Engineer: The target is a DUF3368 domain-containing protein from an unclassified Haloarcula, possibly just one domain of it: MRNNELVVSDTSPLLNLALIDQLSLLKSQFSGITVPRQVWDELTDGEAGVDALRSLHDDEFLTITEVEQSHLFTEIFHELDLGETAAICHAIEHGADLILLDEKDGRQVARRHNLSERVSSGYCSAEPMLETLS

The starting design is an 89-residue minibinder: ESRSERIAKIFEEIAEKLAEKLGVKEVEVHEAKSPEEAFEIADEIEEELGGDVYYSMPALWKDDEGEPKIAEIITETEDEDIVIVIVVV

This is the structural model for those sequences.
Amino acid sequence: MRNNELVVSDTSPLLNLALIDQLSLLKSQFSGITVPRQVWDELTDGEAGVDALRSLHDDEFLTITEVEQSHLFTEIFHELDLGETAAICHAIEHGADLILLDEKDGRQVARRHNLSERVSSGYCSAEPMLETLS
Amino acid sequence: ESRSERIAKIFEEIAEKLAEKLGVKEVEVHEAKSPEEAFEIADEIEEELGGDVYYSMPALWKDDEGEPKIAEIITETEDEDIVIVIVVV
Repeated sequence: MRNNELVVSDTSPLLNLALIDQLSLLKSQFSGITVPRQVWDELTDGEAGVDALRSLHDDEFLTITEVEQSHLFTEIFHELDLGETAAICHAIEHGADLILLDEKDGRQVARRHNLSERVSSGYCSAEPMLETLS
Repeated sequence: ESRSERIAKIFEEIAEKLAEKLGVKEVEVHEAKSPEEAFEIADEIEEELGGDVYYSMPALWKDDEGEPKIAEIITETEDEDIVIVIVVV
């Protein structure tokens, strides 16, 4: 089994998996998931699903990371909320193997910014990815 | 087992469990040839549903060859009649 893949998640995917009792699917396929502090704060601000998420953290499957407000962070924050911005920035800056996005904006952001390519390439500049695709 | 096969299996299993929880008897699977086609399919499905989306989880990764891949699960909140999976193959 390959392990040590970096999986980064926004808030809604984890809450939704917790509510359908399917967080174990992530554990069967990955060695861990990473959320930025901003996502964790959002996850634990509510009450639904929080016990299951805290259990993942206690089991050391879920890791909380601190994300710096880089130029990339500022650029993305113009379009997205704080948690999603932090998750995307962390994923790009660390070359994440998988990112799970919030349902609210995830598809539109993935389309506009070609996030799959940006994550895999370790994107180092703020240049528009859409121009390189045309 | 490749990364794409693992993730596709996860998404199909999530869709099946969600259908069971909601009492929906059918899961529709849509295959797309590209991330752009997958997004077009998702947009059309959401428009056809006419209601709030109950569950949407887009996932992005690259396969073992470095090609970008996308999967998404969509279900409707008002009637909970259907669970849809869109996968880039």

How does it sit?

Analyst: Its first helix lays Ile10, Ile14 and Leu18 against a patch formed by target Leu17, Ile20, Leu25 and Phe30. Its second strand pairs backbones with target Ile99 and Leu101, while its second helix offers Phe39 and acidic side chains to target Arg107 and Arg111. All structures and binding outcomes here are computational estimates, with nothing measured. Each variant is compared with the template, the best design so far.

Engineer: What does His30→Tyr do in the binder's first strand?

Analyst: It is predicted to be tolerated, with little change. Neither ring makes steady contact with the target, so the starting design remains the template.

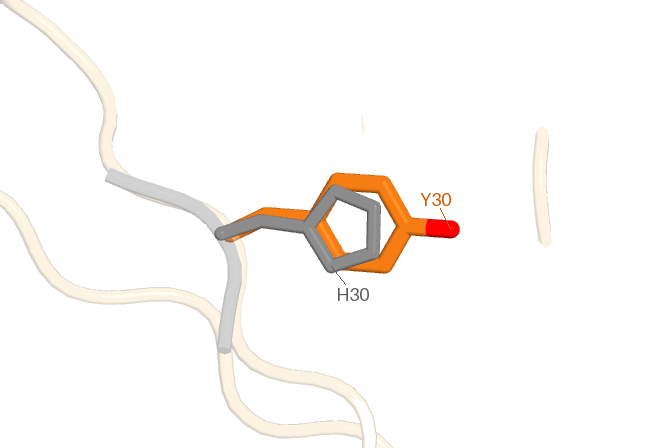
His30→Tyr, with no target residue near enough to draw; close-ups show old side chains in gray, new ones in orange and target residues in blue. In every panel, a dashed line is a polar contact in that particular model; the text counts only contacts that most of the models share.

Engineer: And Glu13→Gln, in the first helix?

Analyst: Computed binding stays about level. Both side chains rest on target Leu25, which binder Ile10 now touches too. Their similar shapes suggest that this contact needs no charge. Glu13 stays.

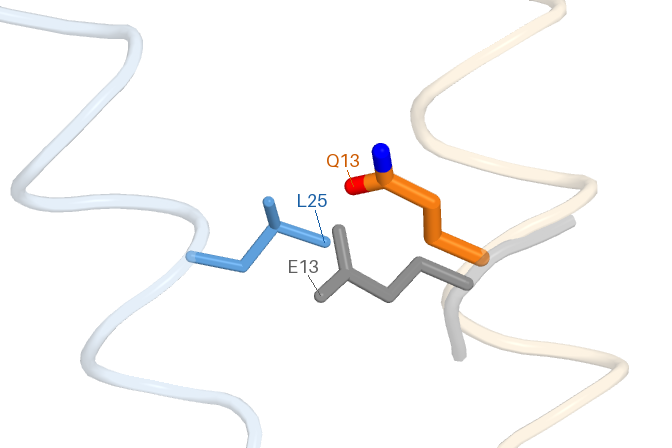
Glu13→Gln beside target Leu25.

Engineer: What about its neighbour, Ile14→Phe?

Analyst: That is predicted to diminish binding. Ile14 nestles against target Leu17 and Leu25, whereas the variant cannot be placed reliably on the target. The ring may be too bulky for that space, and the mutation is dropped.

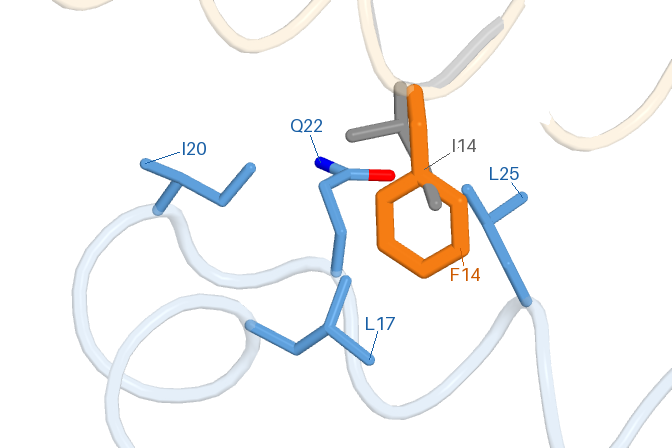
Ile14→Phe, overlaid on the earlier pose, with target Leu17, Ile20, Gln22 and Leu25.

Engineer: How does Pro58→Glu fare in the second strand?

Analyst: The modelled interaction gets much stronger, and this becomes the template. Glutamate keeps the backbone hydrogen bond to target Leu101 but trades packing on that residue for packing and a salt bridge with target Arg112. The binder shifts: its Glu36 bonds to target His113, while its Phe39 stops packing on target Arg107 and Arg111. Proline suits strands poorly, so its removal may matter as much as the new charge.

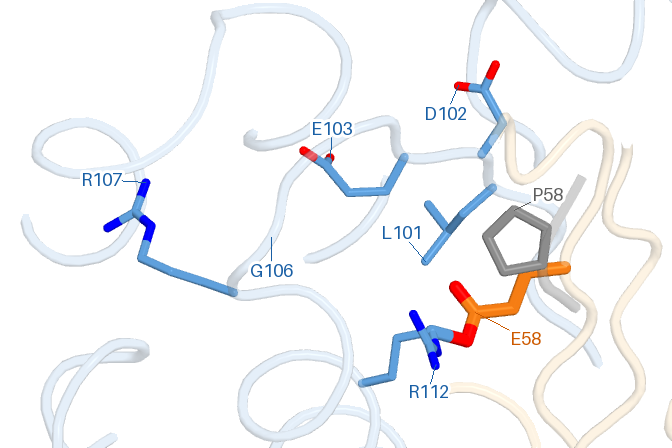
Pro58→Glu with target Leu101, Glu103, Arg107 and Arg112.

Engineer: In the same strand, what comes of Tyr55→Arg?

Analyst: The predicted effect is neutral. In the shifted template, Tyr55 leans on target Glu103; arginine instead hydrogen-bonds to target Asn16. One contact seems to substitute for the other, and tyrosine stays.

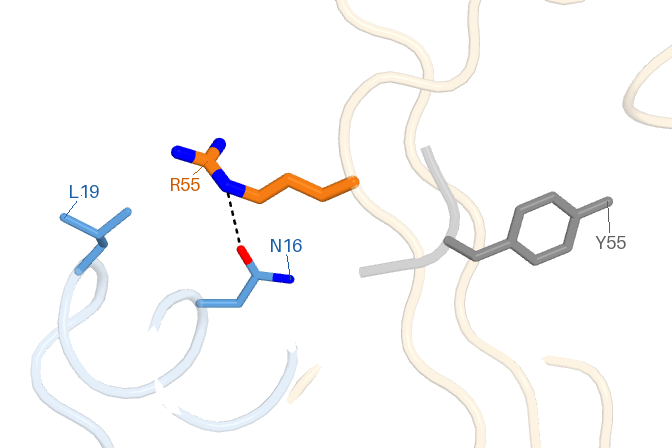
Tyr55→Arg near target Asn16 and Leu19, with the old binder overlaid on the new pose.

Engineer: What happens with Pro68→Ala in the third strand?

Analyst: The modelled interaction is essentially unchanged. Both residues only graze target Ser116 and Ser120, so there is probably little packing to lose. The template stands.

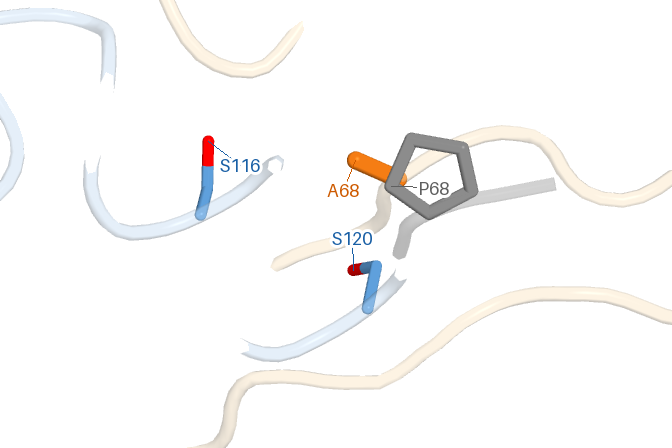
Pro68→Ala near target Ser116 and Ser120.

Engineer: And Pro68→Asn?

Analyst: It is also predicted to be tolerated, without a gain. Asparagine hydrogen-bonds to target Ser116 and packs against it and Glu117. Elsewhere, binder Phe39 changes partners and binder Glu36 loses target His113. An added hydrogen bond need not improve the whole interface, and Pro68 stays.

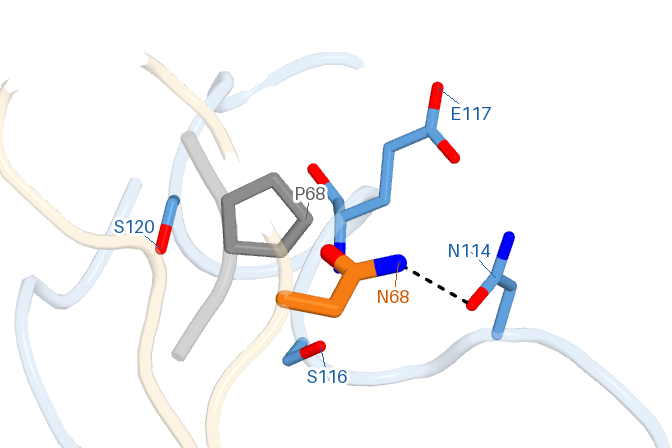
Pro68→Asn with target Asn114, Ser116, Glu117 and Ser120.

Engineer: What if the charge is reversed with Glu58→Lys?

Analyst: Computed binding hardly moves. Lysine keeps the backbone bond to target Leu101, packs against it, and forms a salt bridge with target Glu103 in place of Arg112. Either charge finds a partner, suggesting that the earlier gain did not require an acid. Glu58 is retained.

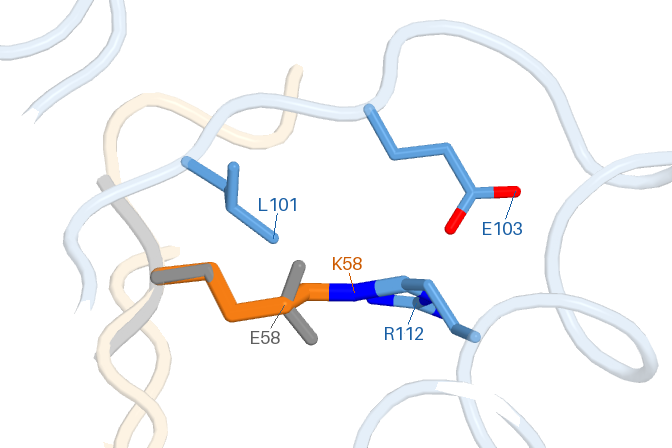
Glu58→Lys with target Leu101, Glu103 and Arg112.

Engineer: How about Tyr55→Gln?

Analyst: It is predicted to leave binding much as it is. Glutamine rests on target Glu103, as tyrosine does, and adds a hydrogen bond. However, binder Glu72 loses its salt bridge to target Arg112 and approaches the like-charged Glu103, perhaps offsetting that bond. The template is unchanged.

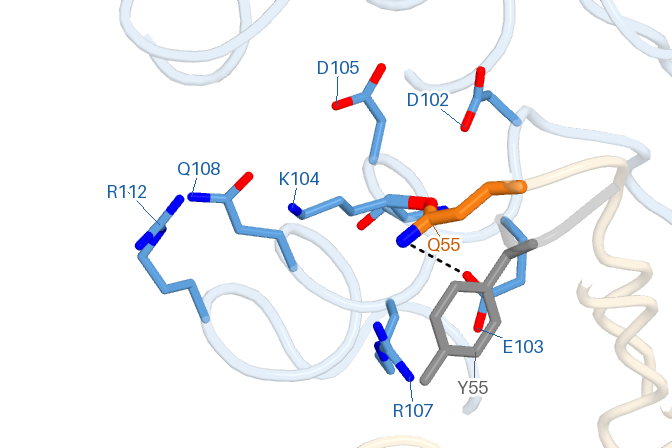
Tyr55→Gln with target Asp102, Glu103 and nearby residues.

Engineer: What does Met57→Ala do, further along that strand?

Analyst: It is predicted to be severely damaging. Methionine reaches target Pro13 and Leu17, while alanine merely brushes target Leu101 and Glu103. Losing the long nonpolar side chain probably leaves a gap in the interface. Met57 stays.

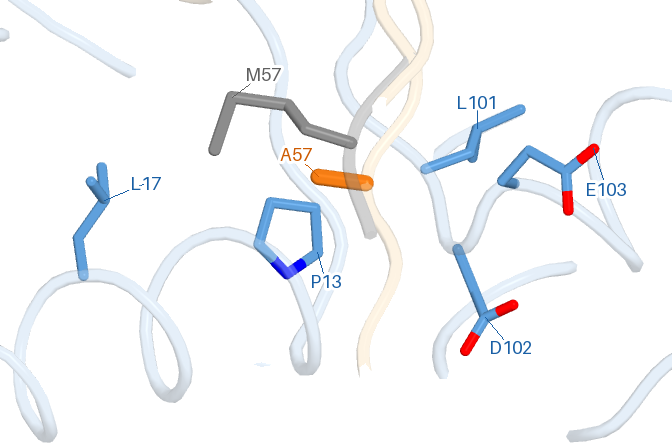
Met57→Ala with target Pro13, Leu17, Leu101 and Glu103.

Engineer: And Tyr55→Phe?

Analyst: Computed binding goes up, making this the template. The pose shifts, and the ring leaves target Glu103 for Asn16 and Ile20, while binder Phe39 packs on target Arg107 and Ala110. Without the hydroxyl, the ring plausibly suits the nonpolar surface at Ile20 better than tyrosine, arginine or glutamine, though the wider shift may contribute.

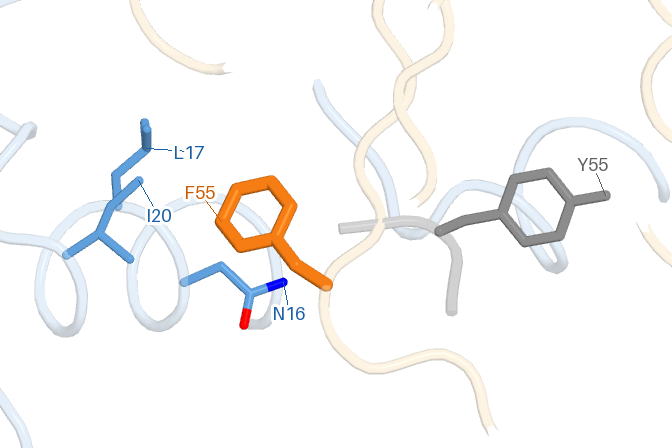
Tyr55→Phe with target Asn16, Leu17 and Ile20, the old binder overlaid on the new pose.

Engineer: What follows from Leu60→Thr, also in the second strand?

Analyst: The modelled interaction gets weaker. Threonine keeps the backbone bond and packing with target Ile99, and even touches target Ser116, so no lost contact explains it. A smaller, more polar side chain may cover this hydrophobic spot less well. Leucine is kept.

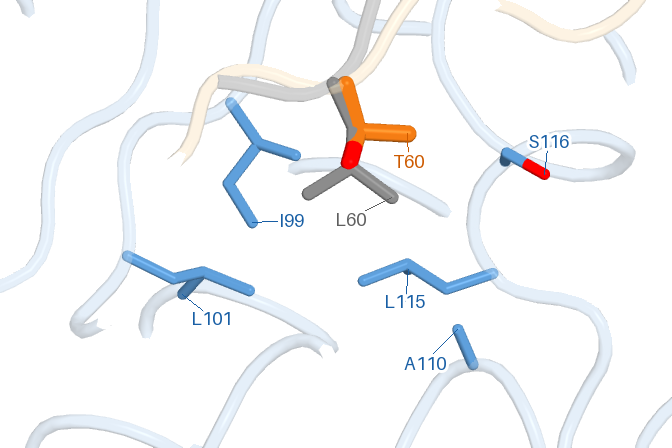
Leu60→Thr with target Ile99, Leu101, Leu115 and Ser116.

Engineer: And Ser56→Tyr?

Analyst: Predicted binding is about the same. The backbone bond to target Asn16 persists, and tyrosine adds packing and a hydrogen bond to that residue's backbone. Binder Phe55 loses its contact with Asn16, though, so the neighbours may simply be trading roles. Ser56 stays.

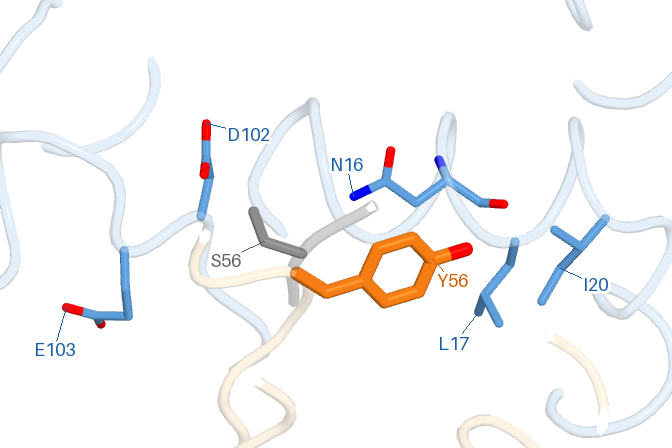
Ser56→Tyr with target Asn16, Leu17, Ile20, Asp102 and Glu103.

Engineer: What about Gly66→Met in the third strand?

Analyst: It is predicted to destabilize the complex greatly. Glycine has no steady target contact, and the variant has no dependable pose, so contacts cannot explain this. Methionine might crowd the target or disfavor a backbone shape that glycine allows. It is not carried forward.

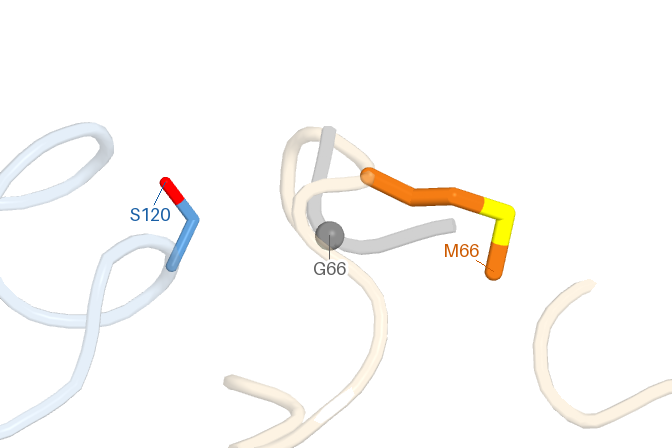
Gly66→Met, overlaid on the earlier pose, near target Ser120.

Engineer: Back in the first helix, how does Ile14→Val fare?

Analyst: It is predicted to boost binding and becomes the template. Isoleucine packs on target Leu17, whereas valine only skims Leu17, Ile20 and Leu25. Binder Lys17 gains contact with target Ile20. Together with the phenylalanine result, this suggests that less bulk lets the helix settle more comfortably.

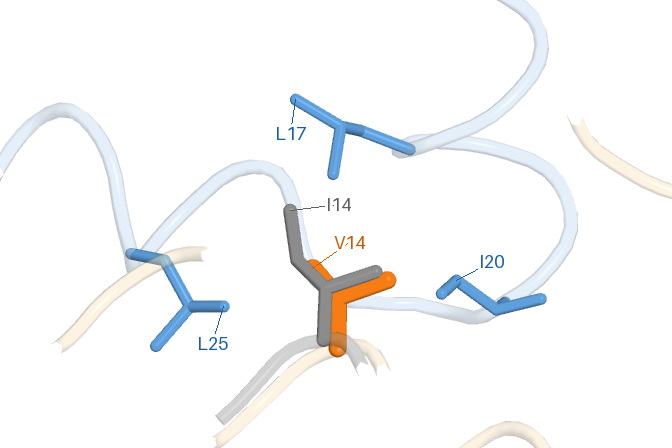
Ile14→Val with target Leu17, Ile20 and Leu25.

Engineer: And Leu60→Ile?

Analyst: That is predicted to be tolerated, with no advantage, so Leu60 stays. Isoleucine preserves the backbone bond to target Ile99 and the packing on Ile99 and Leu115, and adds Ser116. Since it branches like threonine, threonine's trouble more likely comes from size or polarity.

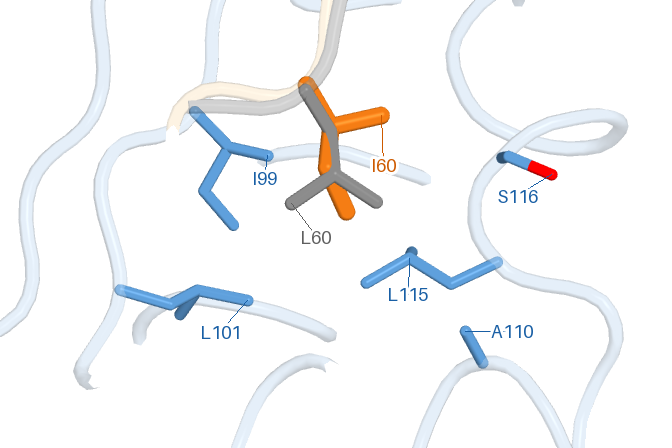
Leu60→Ile with target Ile99, Leu101, Leu115 and Ser116.

Engineer: Which design comes out best overall?

Analyst: The one combining Pro58→Glu, Tyr55→Phe and Ile14→Val, whose predicted binding is far better than the starting design's: ESRSERIAKIFEEVAEKLAEKLGVKEVEVHEAKSPEEAFEIADEIEEELGGDVYFSMEALWKDDEGEPKIAEIITETEDEDIVIVIVVV

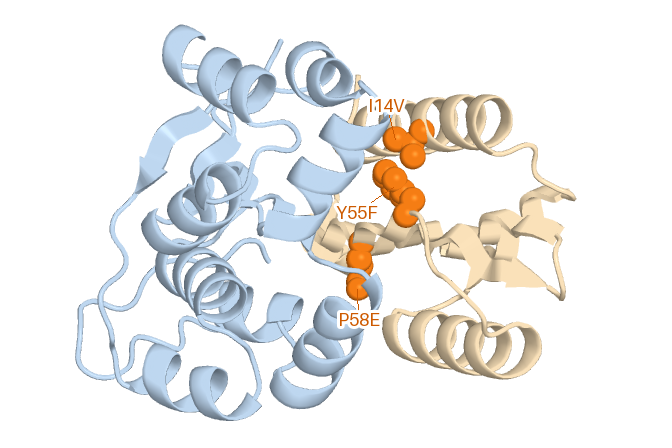
The final complex, with the target pale blue, the binder pale orange and the side chains that differ from the start as orange spheres.

Engineer: So what does this target want from a binder?

Analyst: The predictions favor a strand that pairs with target Ile99 and Leu101 and carries well-fitted hydrophobic side chains. Binder Phe55 covers target Asn16, Leu17 and Ile20, Met57 reaches target Pro13 and Leu17, and leucine or isoleucine at 60 meets target Ile99 and Leu115. At binder position 58, glutamate and lysine do about equally well. The final Glu58 packs on target Glu103 and Gly106 and bonds to the backbone of Arg107, without its earlier salt bridge.

In the first helix, the predictions favor a small valine at 14, with binder Ile10 and Leu18 covering the target's nonpolar patch. Binder Phe39 packs on target Arg107 and Arg111, and Asp43, Glu46 and Glu72 form salt bridges to Arg107, though no variant tests these positions.

The predictions argue against phenylalanine at binder position 14, alanine at 57, proline at 58, threonine at 60 and methionine at 66. Extra hydrogen bonds from positions 55, 56 or 68 bring no clear computed gain, so close hydrophobic fit along the paired strand appears to be the better priority.